# Nanobody substitutions against a cyanobacterial RelE/ParE family toxin

A phenylalanine on a lysine-bearing helix marked the site examined on this target, a type II toxin-antitoxin system RelE/ParE family toxin from Cyanobacteriota. All structures and binding effects described here were computed, and none was measured experimentally.

Target sequence: MIKYQIKFKSSTAKEFKNLPSNIQKRVGEVLEKMRENPRISGVIKLQGDDKLYRIKVGDYRLVFEIDDSEKLIRITRVRHRQDVYKK

Starting nanobody (VHH) sequence: QVQLQESGGGLVQAGGSLRLSCTTSGFLSSGDTISWFRQAPGEEREFVGAIMSSLELTDYADSVKGRFTISRDNAKNTFYLQMNSLKTEDTAVYYCAKAGPFRLTSNPDKYDYWGQGTQVTVSS

The predicted pose of the binder on its target:
Amino acid sequence: MIKYQIKFKSSTAKEFKNLPSNIQKRVGEVLEKMRENPRISGVIKLQGDDKLYRIKVGDYRLVFEIDDSEKLIRITRVRHRQDVYKK
Amino acid sequence: QVQLQESGGGLVQAGGSLRLSCTTSGFLSSGDTISWFRQAPGEEREFVGAIMSSLELTDYADSVKGRFTISRDNAKNTFYLQMNSLKTEDTAVYYCAKAGPFRLTSNPDKYDYWGQGTQVTVSS
Repeated sequence: MIKYQIKFKSSTAKEFKNLPSNIQKRVGEVLEKMRENPRISGVIKLQGDDKLYRIKVGDYRLVFEIDDSEKLIRITRVRHRQDVYKK
Repeated sequence: QVQLQESGGGLVQAGGSLRLSCTTSGFLSSGDTISWFRQAPGEEREFVGAIMSSLELTDYADSVKGRFTISRDNAKNTFYLQMNSLKTEDTAVYYCAKAGPFRLTSNPDKYDYWGQGTQVTVSS
């Protein structure tokens, strides 16, 4: 079975660690599903950036890139909806 | 029920390397977190690093970043702490610990299962 590999941008592991514990659990479960199919229900492509996708997890947003040729998902942000587009 | 057993501790010279093992005897869920902590005499337990097993998400304390690496074997029963460029301040009892699914934390109070520890002594 070929699953996608998850990689976190260097700062994003800290963002995950700082999530409320219930959100950590929900994000982790979403990431496990995305390893099987990165385009699960609720995934949208972000306007103005042809590499970025997003999914909602409560008031938080998971932002990532998908590389289908390498079977790779790069997690670039895990932030509250008010902060997700900063920088 | 999960039981954890550390091994691989010992005496090593500064600048040297050592690999610790954490062997699990129980069932691990895919999102479980295995972490390494260490404790020197008279000090509180210090977070060393963690891996969330199925996501391969790792985090490390700043004091060991770049020198220590956490990995798992293909058999899924054993996790490793590779310690390189060891310093005398790395001397401590090293523990592995497990937290429930999808919990990545440096807070030892959030870990449900602990090994008995293995001594690492770094001589100058």

Numbering ran sequentially along each chain, without an antibody scheme. Each variant was made from, and compared with, the baseline, meaning the best nanobody up to that point.

## 1. L55→R and L57→I

The CDR2 substitutions L55→R and L57→I were strongly disfavored by the calculation. Binder L55 had rested against target L31 and E32, and binder L57 against target F8, A13 and F16. The variant could not be placed reliably. A charge entering this largely nonpolar patch was a plausible cause, although branching at position 57 may also have mattered.

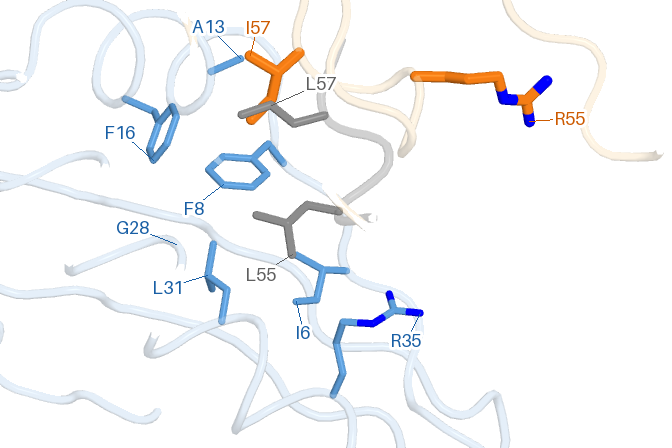
L55→R and L57→I near target F8, F16 and L31, with old side chains gray, new ones orange and target residues blue. These views use one predicted model apiece and draw its polar contacts as dashes; a bond that most other predictions lack is treated as absent in the text.

## 2. L104→Q

With L104→Q in CDR3, the nanobody was predicted to bind more weakly. The leucine had packed against target F16 and K17 while its backbone hydrogen-bonded to target Q24. No dependable complex emerged with glutamine, whose polar amide probably suited the aromatic surface less well.

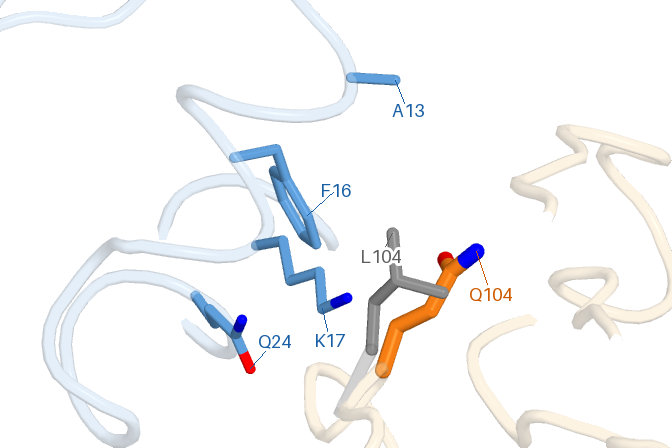
L104→Q laid onto the baseline pose, near target F16, K17 and Q24.

## 3. S54→Y

S54→Y in CDR2 was predicted to be deleterious. The serine had hydrogen-bonded to target E32 and, through its backbone, to target R35. The variant's placement was uncertain, perhaps because this spot offered too little room for a ring.

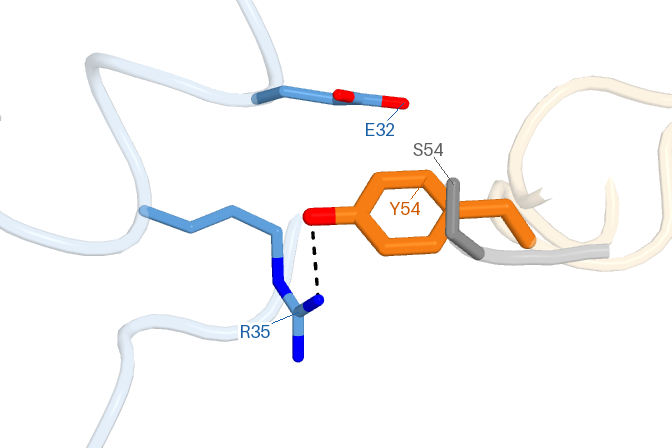
S54→Y beside target E32 and R35.

## 4. E56→D and K110→E

The calculation favored E56→D in CDR2 with K110→E in CDR3, and both entered the baseline. Position 56 went from grazing target Q5 to grazing target I6, while position 110 made no lasting contact in either form. Elsewhere, binder R103 gained packing against target S21 and a hydrogen bond to target Q24. A more negative net charge may have suited this basic target, but neither substitution was tested alone.

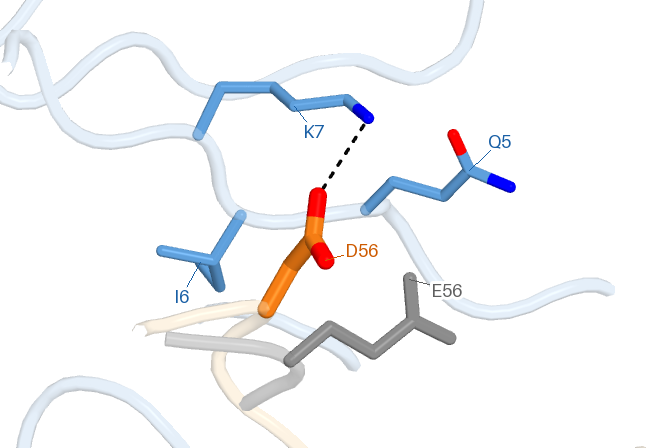
E56→D near target Q5, I6 and K7.

## 5. L55→Q and L104→W

Combining L55→Q with L104→W made binding less likely, by the model. Position 55 traded packing against target I6 and L31 for contact with target K7 and a hydrogen bond to the I6 backbone. Tryptophan kept the contacts of binder L104, but the nanobody shifted. Binder P101 and F102 gained contacts, whereas binder M52 lost target F16 and binder L57 lost target F8, apparently a poor exchange.

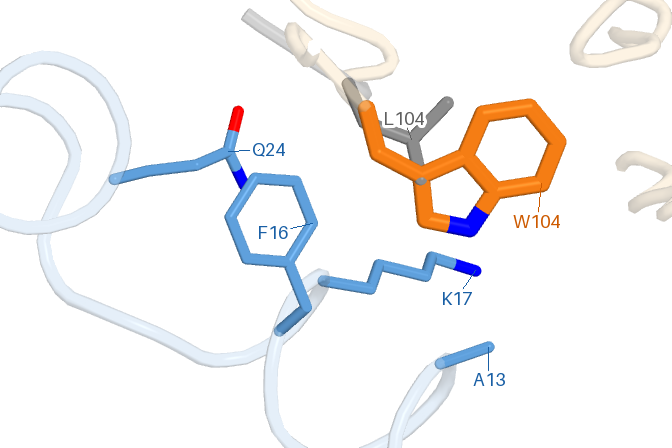
L104→W near target F16, K17 and Q24.

## 6. L55→V and S106→D

L55→V with the CDR3 substitution S106→D was predicted to be neutral, and neither was retained. Valine lay against target I6 and F8 instead of I6 and L31, and aspartate lost the serine's faint contact with target K17. Position 55 thus seemed to tolerate another aliphatic residue.

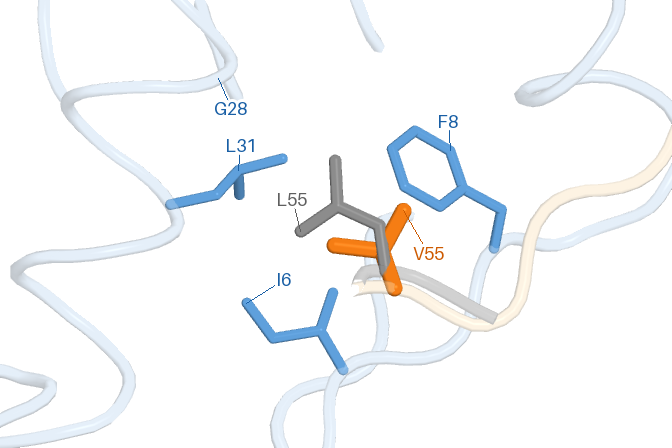
L55→V among target I6, F8, G28 and L31.

## 7. L104→V

Much weaker binding was predicted for L104→V. Where leucine had engaged target F16, K17 and Q24, valine yielded no trustworthy arrangement. Valine is nonpolar but shorter and branched nearer the backbone, which suggested that reach and shape mattered here.

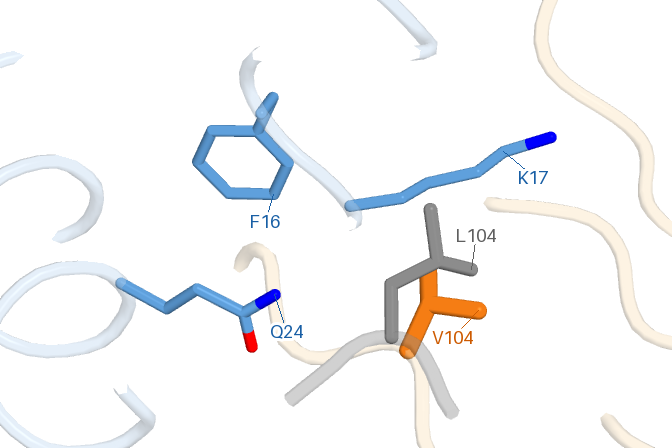
L104→V with target F16, K17 and Q24.

## 8. F102→E and R103→Y

The CDR3 pair F102→E and R103→Y was predicted to be highly deleterious. Binder F102 had covered target K25, G28, E29 and E32, and binder R103 had engaged target S21 and Q24. The variant had no well-defined binding mode. Glutamate may have been repelled by the target's acidic residues, but its effect could not be separated from the loss of arginine.

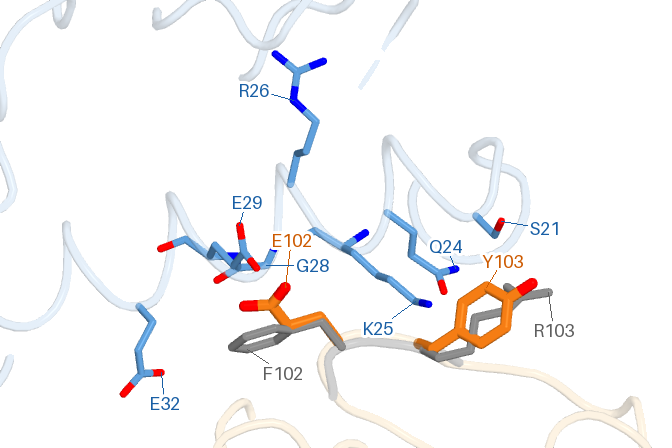
F102→E and R103→Y laid onto the baseline pose, near target S21, Q24, K25, G28, E29 and E32.

## 9. T33→S and F102→Y

T33→S in CDR1 together with F102→Y was disfavored by the calculation. Neither residue at position 33 touched the target consistently, and tyrosine covered the same helical surface as phenylalanine. Binder R103, however, lost its hydrogen bond to target Q24, possibly through a small loop adjustment caused by either substitution.

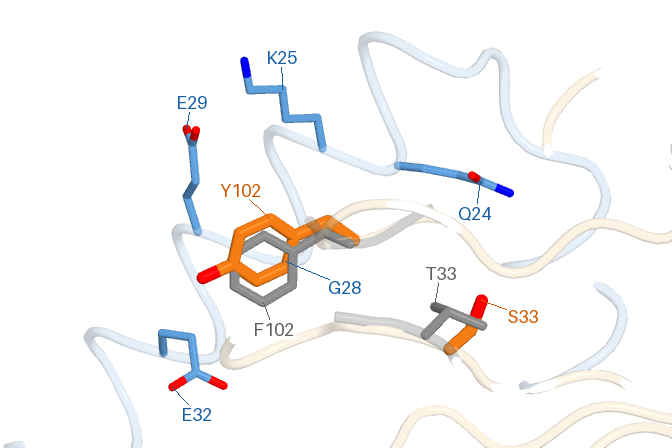
T33→S and F102→Y, shown with target Q24, K25, G28, E29 and E32.

## 10. S54→G and S106→D

Predicted binding was essentially unchanged by S54→G with S106→D, so the baseline stood. Both serines had made only marginal contacts in that baseline. Glycine formed a backbone hydrogen bond to target R35, and aspartate packed and formed a salt bridge with target K17. Greater flexibility or the cost of desolvating charges may have offset these gains.

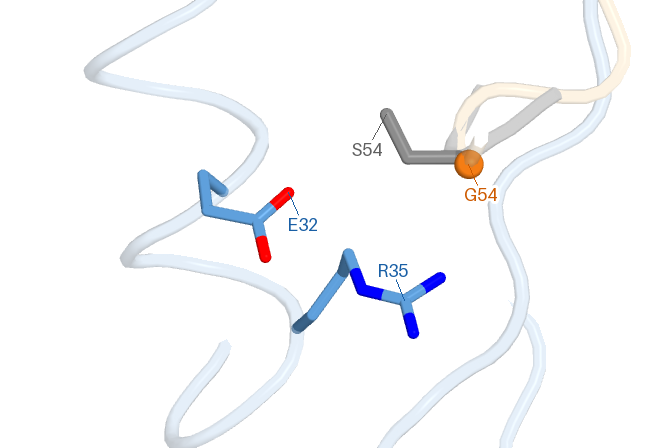
S54→G beside target E32 and R35.

## 11. M52→Y

By the model, the CDR2 variant M52→Y was far less likely to bind. Methionine had lain against target F16, and no reliable complex was obtained with tyrosine. The rigid ring may have crowded a space to which methionine could adapt.

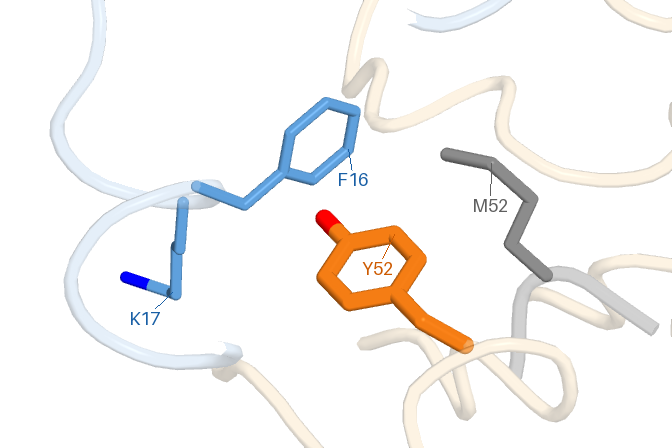
M52→Y near target F16 and K17.

## 12. L104→H

The calculation heavily disfavored L104→H. Leucine's packing against target F16 and K17 gave way to an uncertain placement. As with glutamine and valine, the likely problem was that histidine could not reproduce both the shape and the nonpolar surface of leucine.

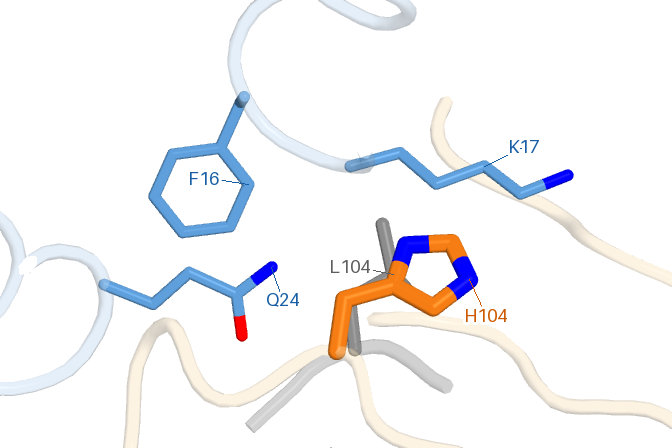
L104→H near target F16, K17 and Q24.

## 13. M52→I

M52→I was predicted to bind much more tightly and became the baseline. Isoleucine only brushed target F16, against which methionine had packed, so direct contacts did not explain the gain. A compact, branched side chain may have supported the neighboring loops better than flexible methionine or bulky tyrosine.

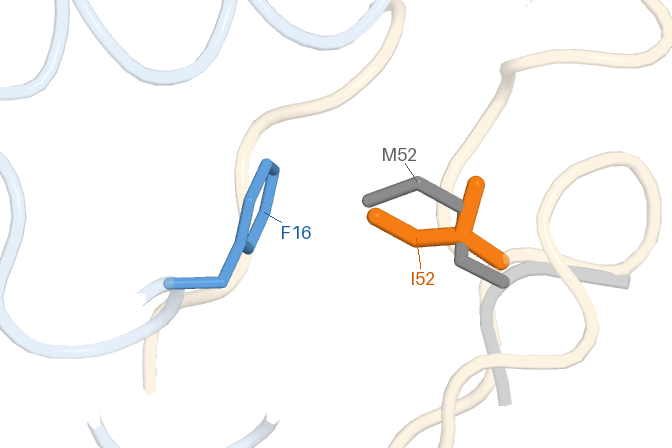
M52→I beside target F16.

## 14. G31→R

G31→R in CDR1 was predicted to be beneficial and was carried forward. Glycine had scarcely reached target E32, whereas arginine packed against it and formed a salt bridge, the probable source of the gain. Binder S54 exchanged a hydrogen bond to target E32 for a backbone bond to target R35. Binder L55 also gained packing against target F16 and G28, while binder D59 lost its packing against target K17.

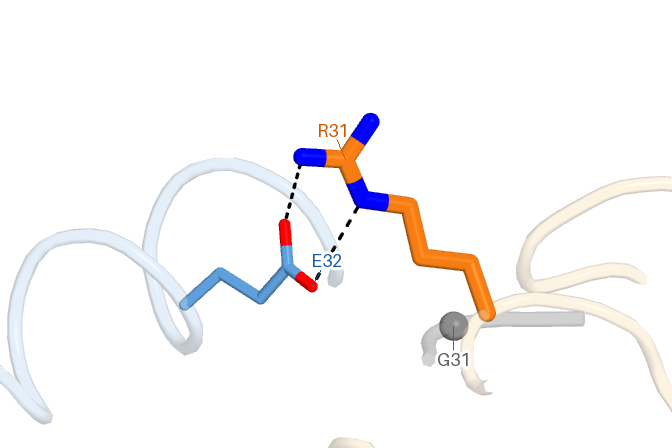
G31→R beside target E32.

## 15. R31→H

R31→H lowered the modelled likelihood of binding. Histidine still touched target E32 but formed no salt bridge, as expected of a shorter, mostly uncharged side chain. Binder D56 also lost its hydrogen bond to the target I6 backbone and its salt bridge to target R35, and binder F102 lost contact with target E32.

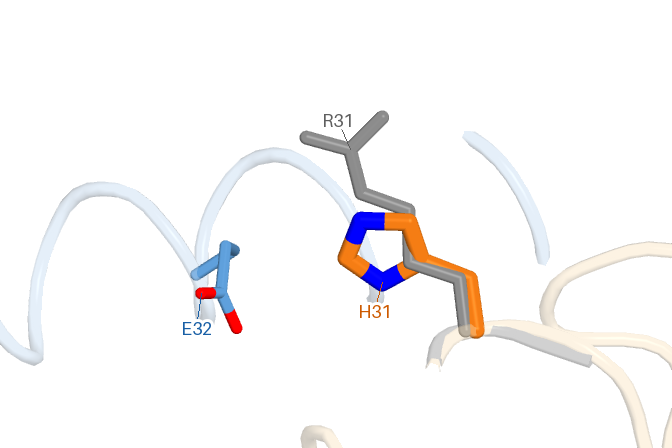
R31→H beside target E32.

## 16. P101→G

The CDR3 variant P101→G was predicted to bind more weakly. Proline had made no persistent contact, and glycine only skimmed target K25. Binder D59 regained packing against target K17, but binder R103 lost its hydrogen bond to target Q24. Proline probably served to stiffen the loop.

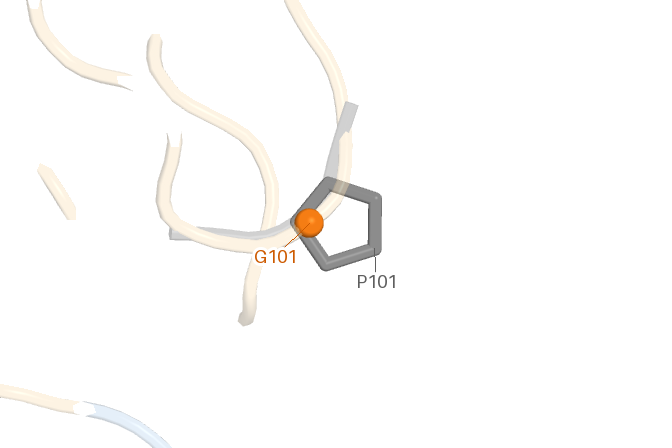
P101→G, with no target residue close enough to be drawn.

## 17. D59→P

A deleterious effect was predicted for D59→P in CDR2. The aspartate's salt bridge to target K17 was replaced by a glancing contact with target A13. Besides removing the charge, proline may have strained the local backbone.

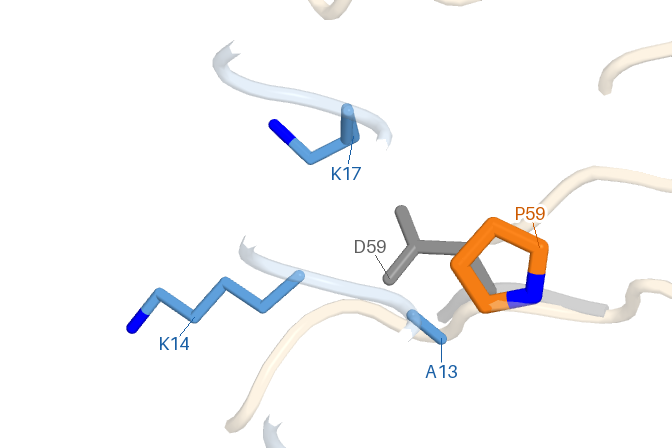
D59→P near target A13, K14 and K17.

## 18. L57→F and T105→L

L57→F with T105→L in CDR3 was sharply disfavored by the calculation. Position 57 kept target F8 but lost target F16, and the slight contact of position 105 moved from target K17 to Q24. Binder L55 lost target F16 and G28, and binder D56 lost its bond to the target I6 backbone. The larger ring may have displaced CDR2, although neither substitution was isolated.

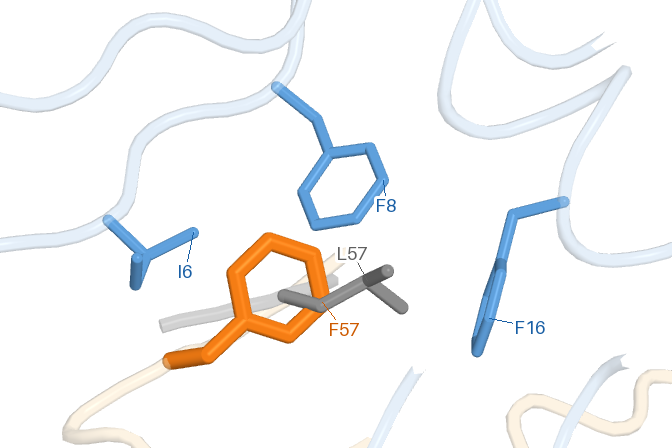
L57→F near target I6, F8 and F16.

## Final design and target preferences

Variant 14 ranked highest. It carried G31→R, M52→I, E56→D and K110→E, had a confidently modelled interface, and was predicted to be far more likely to bind than the starting nanobody.

Final sequence: QVQLQESGGGLVQAGGSLRLSCTTSGFLSSRDTISWFRQAPGEEREFVGAIISSLDLTDYADSVKGRFTISRDNAKNTFYLQMNSLKTEDTAVYYCAKAGPFRLTSNPDEYDYWGQGTQVTVSS

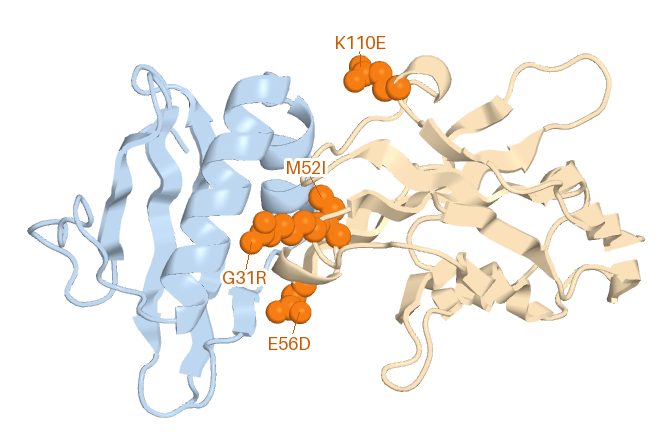
The final complex, with the target pale blue, the binder pale orange and side chains that differ from the start as orange spheres.

The predictions favored a closely fitted nonpolar center: leucines at binder positions 55, 57 and 104 around target F16, compact isoleucine at 52, and phenylalanine at 102 across the target helix from K25 to E32, preceded by proline at 101.

Around this center, the favored design paired binder R31 with target E32, binder D56 with target R35, and binder D59 with target K17, which binder F47 and S106 also contacted. Binder R103 hydrogen-bonded to target Q24, and a small residue appeared to suit position 54.

The predictions argued against tyrosine at 52 or 54, any tested replacement of leucine at 104, glycine at 101, and loss of the charges at 31 and 59. Variants with polar residues at 55, phenylalanine at 57 or replacements at 102 were also disfavored, although each carried a second substitution that may have shared the cost.